What a Minibinder Needs to Hold the Outer Domain of LILRB2

Let me begin with a tryptophan. It sits in a loop of leukocyte immunoglobulin-like receptor subfamily B member 2 (LILRB2), an inhibitory receptor of the human immune system, and it offers a broad aromatic face beside a cysteine. A short distance away runs a strand rich in leucine and valine. The binder discussed here, a 72-residue minibinder, had to satisfy both regions. Every structure and every binding outcome in this talk was computed from modeled complexes, not measured.

Target, the Ig-like domain of LILRB2: DPLVLVMTGAYPKPTLSAQPSPVVTSGGRVTLQCESQVAFGGFILCKEGEDEHPQCLNSQPHARGSSRAIFSVGPVSPNRRWSHRCYGYDLNSPYVWSSPSDLLELLVPGVSKKPSLSV
Binder, starting design: PSFLEFLKKLGPPGIIEVVKDEDGHEALVIKDLTKEQREKIEKAIEKAKKEAKNPIDLAIRIVLAAKEILSQ

Predicted starting complex, target first:
Amino acid sequence: DPLVLVMTGAYPKPTLSAQPSPVVTSGGRVTLQCESQVAFGGFILCKEGEDEHPQCLNSQPHARGSSRAIFSVGPVSPNRRWSHRCYGYDLNSPYVWSSPSDLLELLVPGVSKKPSLSV
Amino acid sequence: PSFLEFLKKLGPPGIIEVVKDEDGHEALVIKDLTKEQREKIEKAIEKAKKEAKNPIDLAIRIVLAAKEILSQ
């Protein structure tokens, strides 16, 4: 009957956080940490929002598993939305992912030398 | 949108769906396949598993292959 292609929600959602802070100066970089009670062989970080095609990154595979993965994001700019979720997956079943983390929103204050006339 | 909803949008309209079970699992499924279509898609999935660089690429390859086969 129905053919299953991809599944999410098979494991508890990870926690996604920004280090040191979700407030990131324009042009800067931030470290995002995806952490779980479950040791996963890999983690996926997806940027959501503006595009119809989410931009996703895959962590280094870890054969024995890891409870966390680190992603570097940037340089950031205030003219875009910087929203991310992460997932964990087991290396033996890469089509089966955890529940998505809660959405992490980065705040990028604008950098302006003069007020804009369009404001 | 979520990654599963993105994949649904990428796939064959009206046939591909995101379903949620009682335990909170979500799955991307294709319904109403003929035996021939199912066999072709299953072969394409096995090819994608060998060629994909990562699980993101794998998911995209699977959905696009299904769309192509079902557009015949």

That tryptophan is the target's W97, and its neighbor is C56. In the starting design, binder helix 1 reached them through F3, and helix 3 through P55 and I56. Binder strand 2 ran along the target's strand L3 to T8, pairing backbone to backbone, while helix 2 covered the end of that strand near D1. This was our first incumbent.

1. The first design carried L28I. L28 sat in the middle of strand 2, where its backbone hydrogen-bonded with the backbones of the target's L5 and V6. L28I / the target: unfavorable, by prediction. The backbone bonds survived, and I28 even rested its side chain on L5 and V6, but L4 of the binder lost its contact with V6. The direct contacts don't explain the drop; the branch beside isoleucine's backbone may have suited this spot poorly. The incumbent stayed.

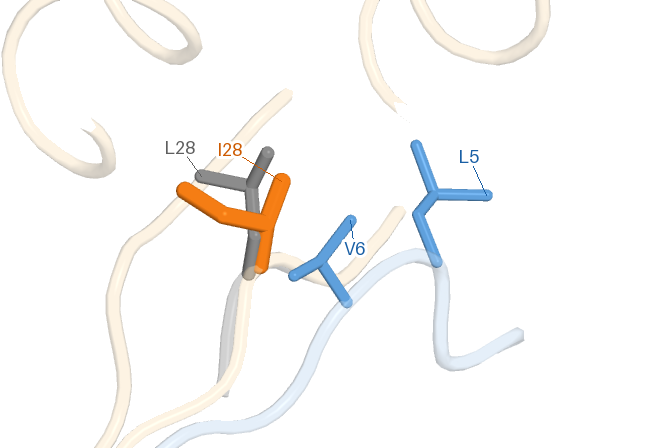
Close-up of L28I, with the old side chain in gray, the new one in orange and the target's L5 and V6 in blue. In every panel, a dashed line is a polar contact in that particular model; the discussion ignores those that don't recur across predictions.

2. Next came R38N, on helix 2. The R38 side chain had hydrogen-bonded to the backbone of the target's D1 and lain along L3. The predicted outcome of R38N for engagement of the target was a loss. N38 kept only a faint touch on L3, and the bond to D1 was gone. Asparagine is shorter and uncharged, so it probably could not replace arginine's reach. The incumbent held.

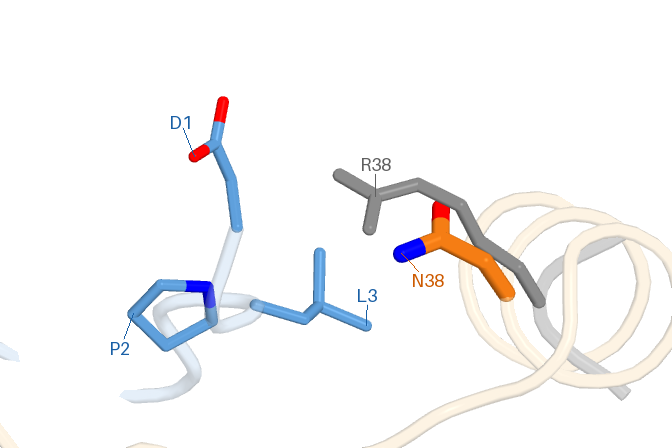
Close-up of R38N, showing the target's D1, P2 and L3.

3. The third design changed P55M, at helix 3. P55 had nestled among the target's I44, N58, Y89, P94 and W97. Predicted binding by the P55M variant trailed that of the incumbent by a wide margin. M55 still met Y89, P94 and W97 but lost I44 and N58. A likely reason is that the longer, flexible methionine fitted this pocket less well than compact proline. We kept the incumbent.

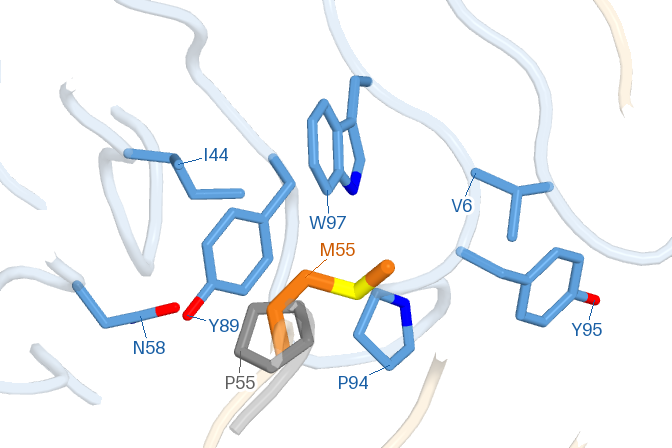
Close-up of P55M, showing the target's V6, I44, N58, Y89, P94, Y95 and W97.

4. V29F returned us to strand 2, where V29 had touched the target's P2 and V4. For the V29F variant, predicted affinity for the target fell relative to the incumbent. F29 touched the same two residues, and E42 of the binder gained L3, so lost contacts cannot be the explanation. Phenylalanine's extra bulk may simply have been hard to accommodate. The incumbent was unchanged.

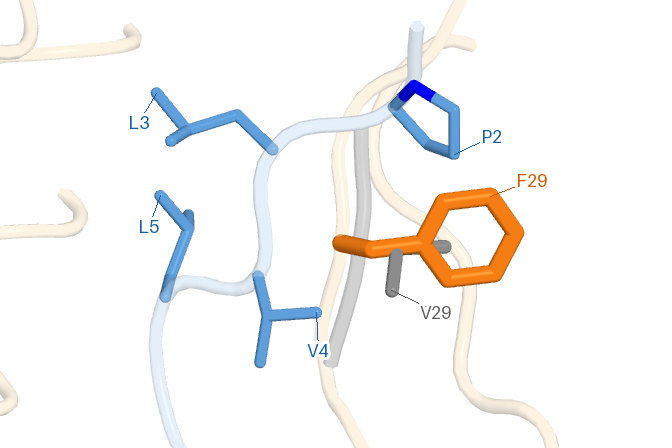
Close-up of V29F, showing the target's P2, L3, V4 and L5.

5. Then came a pair, A27L+L33Y. A27, on strand 2, had only grazed the target's V4, V6 and M7; L33, in the loop after it, had covered L3. A27L+L33Y / the target: no effect, by prediction. L27 now met M7, and Y33 touched P2 and L3 while its side chain hydrogen-bonded to the backbone of D1. But R38 lost its own bond to D1, so one polar contact seems to have replaced another. The pair was not carried forward.

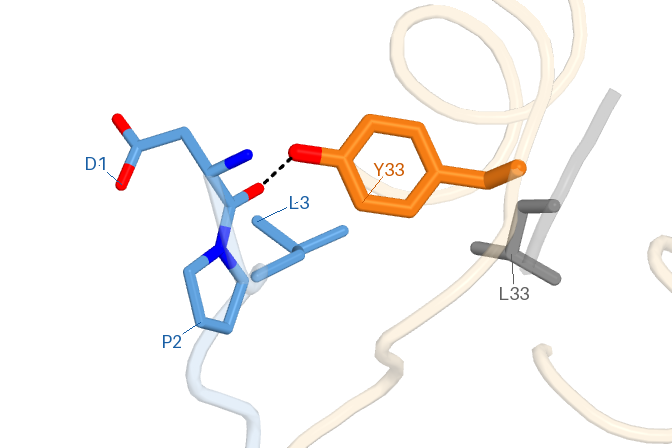
Close-up of L33Y, showing the target's D1, P2 and L3.

6. Another pair followed, E26I+L58I. E26, on strand 2, had paired backbone to backbone with the target's T8, and L58, on helix 3, had sat against P94. The predicted outcome of E26I+L58I for engagement of the target was a loss. Both contacts persisted, and the backbone of I26 made a further hydrogen bond to T8. Elsewhere, L7 of the binder came away from V6. Neither mutation can be blamed separately, and the direct contacts don't account for the result. The incumbent remained.

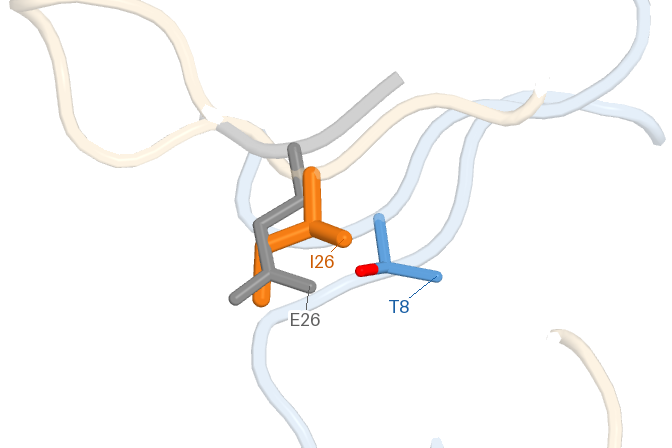
Close-up of E26I, showing the target's T8.

7. L33F tested the loop position alone, where L33 had rested on the target's L3. Predicted binding by the L33F variant trailed that of the incumbent. F33 still covered L3, but R38 no longer did. Perhaps the larger ring crowded its neighbor. We went on with the incumbent as before.

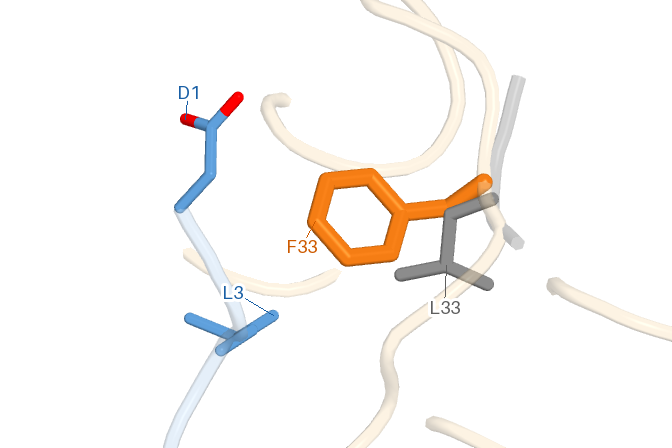
Close-up of L33F, showing the target's D1 and L3.

8. L33R put a charge at that same place, in exchange for the leucine on L3. For the L33R variant, predicted affinity for the target fell relative to the incumbent. R33 settled on nothing in the target. I16 of the binder gained L5, while L7 lost V6. A charged side chain is likely a poor partner for greasy L3. The incumbent stood.

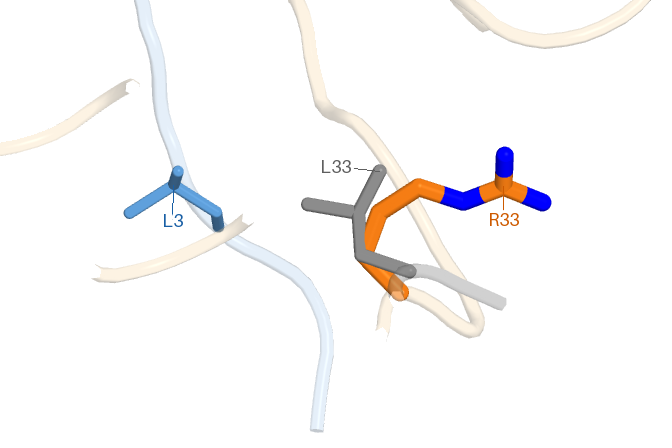
Close-up of L33R, showing the target's L3.

9. F6Y+T34S touched two separate places. F6, on helix 1, had lain against the target's H53 and P54; T34, in a loop, had made no lasting contact. F6Y+T34S / the target: no effect, by prediction. Y6 kept both neighbors and added a hydrogen bond to H53, S34 still met nothing, and E42 picked up L3. The new polar bond brought no visible gain, perhaps because it came at some cost in burying the hydroxyl. The pair was set aside.

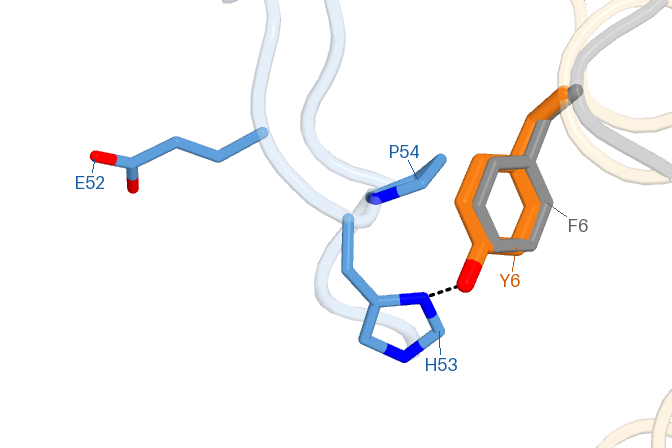
Close-up of F6Y, showing the target's E52, H53 and P54.

10. A27L came back, this time as A27L+N54D. A27 still only grazed V4, V6 and M7, and N54, in the loop before helix 3, had touched the target's N58. The predicted outcome of A27L+N54D for engagement of the target was an improvement. L27 covered V4 and M7, L28 now reached L5 and V6 with its side chain, and E42 met L3. D54 stayed on N58, although P55 left N58 and L7 left V6. The added greasy surface on strand 2 may have helped, but the pair doesn't show which mutation mattered. This design became the incumbent.

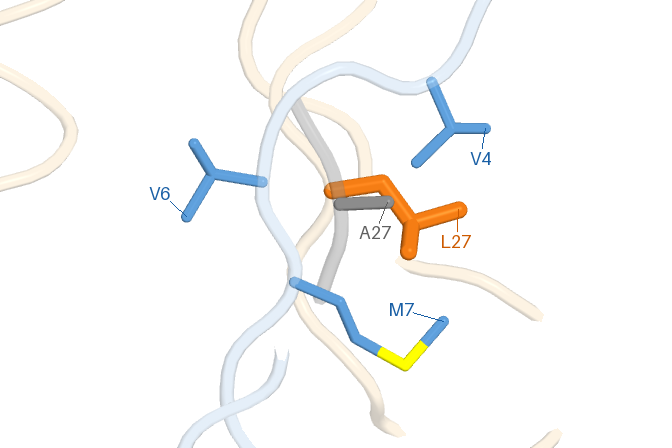
Close-up of A27L, showing the target's V4, V6 and M7.

11. On the new incumbent, V63L enlarged a helix 3 residue that had made only slight contact with the target's L5. Predicted binding by the V63L variant trailed far behind that of the incumbent. L63 did press on L5, yet E42 lost L3 and L58 lost Y95. The bigger side chain may have disturbed the packing around it. The A27L+N54D design remained the incumbent.

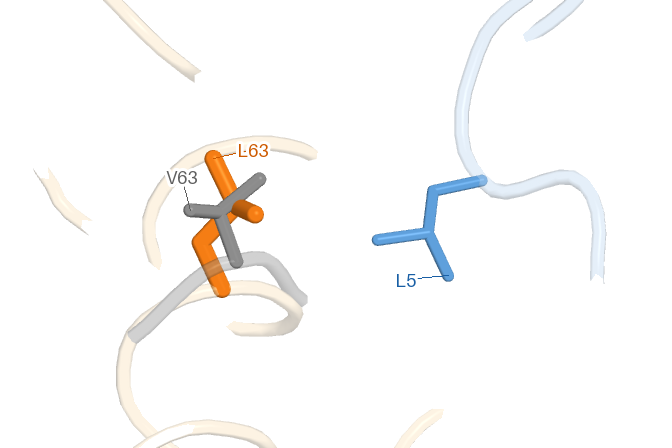
Close-up of V63L, showing the target's L5.

12. I41F, on helix 2, replaced an isoleucine that had lain on the target's L3. For the I41F variant, predicted affinity for the target fell relative to the incumbent. F41 reached both L3 and L5, and I30 gained L3, but L33, R38 and E42 all lost it. One large ring seems to have displaced several smaller contributions. The incumbent survived.

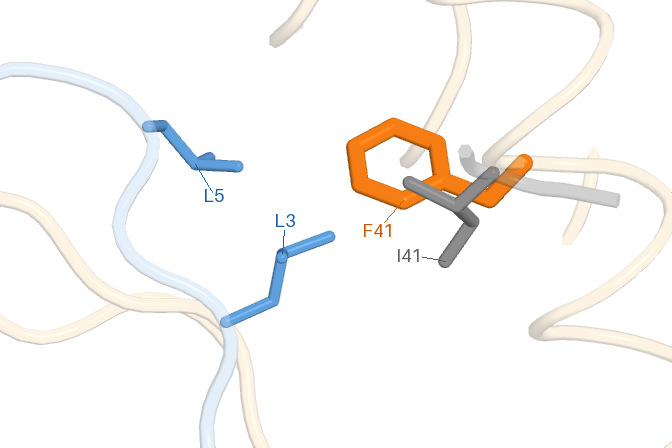
Close-up of I41F, showing the target's L3 and L5.

13. I62F enlarged a helix 3 residue that had sat on the target's L5. I62F / the target: favorable, by prediction. F62 kept L5 and added Y95. The larger hydrophobic side chain probably filled more of the space between them. With this single mutation, we had a new incumbent.

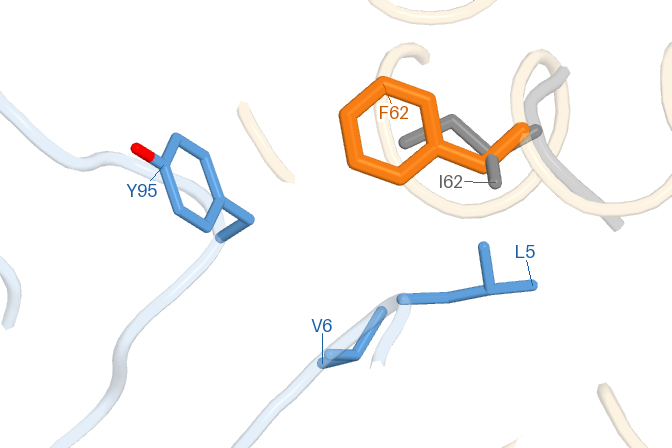
Close-up of I62F, showing the target's L5, V6 and Y95.

14. F62M asked whether the ring itself was needed, now that F62 touched L5 and Y95. The predicted outcome of F62M for engagement of the target was no change. M62 held L5 but lost Y95, and I30 gained L3. Hydrophobic reach may matter more here than aromaticity. F62 stayed in the incumbent.

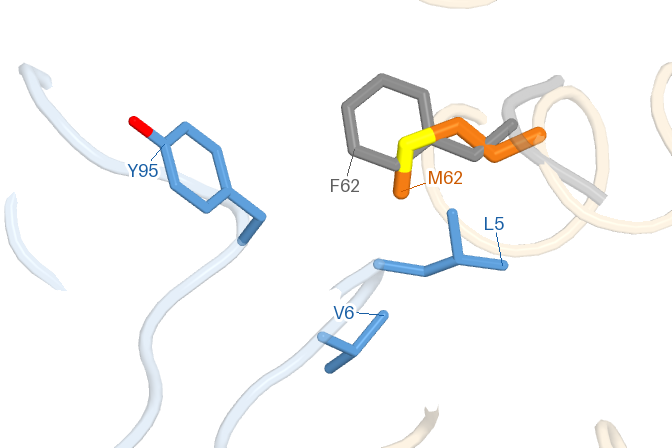
Close-up of F62M, showing the target's L5, V6 and Y95.

15. L28I+R38K revisited two positions. L28 now touched L5 and V6 with its side chain as well as its backbone, and R38 still held the backbone of D1 and lay on L3. Predicted binding by the L28I+R38K variant trailed that of the incumbent. I28 kept all its contacts, but K38 only brushed D1 and L3, and L4 again lost V6. Lysine's positive charge evidently did not preserve arginine's bond, though the pair leaves the blame shared. The incumbent was retained.

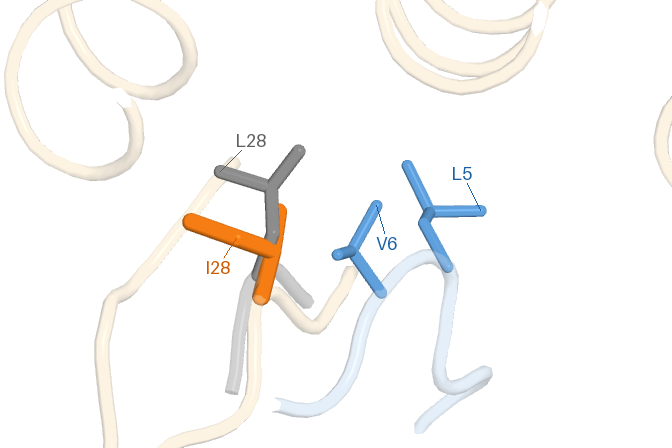
Close-up of L28I, showing the target's L5 and V6.

16. F3Y brought us back to the tryptophan, where F3, on helix 1, had covered C56 and W97. For the F3Y variant, predicted affinity for the target rose relative to the incumbent. Y3 kept both and added P54. Tyrosine retains the aromatic ring while its hydroxyl tolerates a partly exposed edge, which may be why it suited this place. F3Y was carried forward.

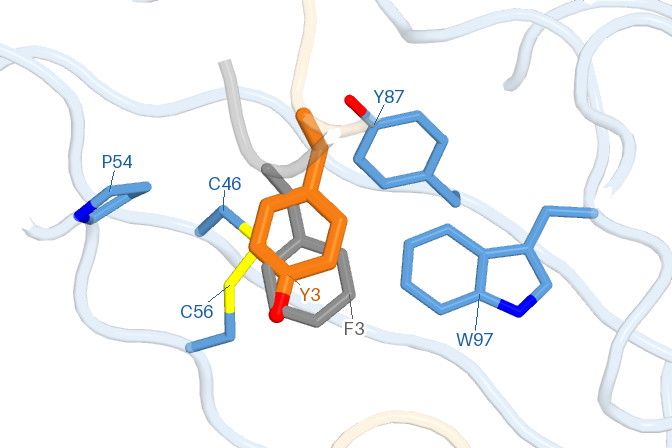
Close-up of F3Y, showing the target's C46, P54, C56, Y87 and W97.

That last design was the overall best, predicted to bind far better than the start. It combined F3Y, A27L, N54D and I62F.

Binder, final design: PSYLEFLKKLGPPGIIEVVKDEDGHELLVIKDLTKEQREKIEKAIEKAKKEAKDPIDLAIRFVLAAKEILSQ

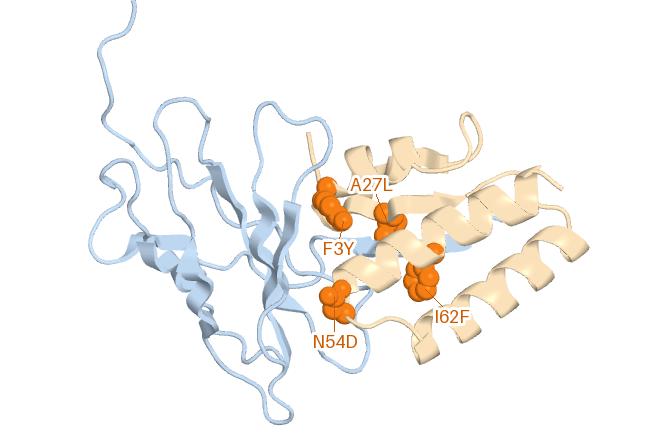
The whole final complex, with the target in pale blue, the binder in pale orange and the side chains that differ from the start as orange spheres.

So what does this target want? Around W97 and C56, the predictions favor an aromatic residue at binder position 3, tyrosine over phenylalanine, and a compact proline at 55. Against L5 and Y95, they favor a long hydrophobic side chain at 62, phenylalanine or methionine, but not added bulk at neighboring 63. Along the target's edge strand, they favor leucine at 28 and valine at 29. Leucine at 27 looks useful, though its gain came only alongside N54D, and with L33Y it was neutral. At the L3 end, they favor arginine at 38, isoleucine at 41 and leucine at 33, where phenylalanine and arginine both lost ground. What to avoid, then, is oversized rings along that strand, charge set against L3, and shortened reach toward D1. A new contact alone was never a guarantee: several designs gained one and were still predicted to bind worse.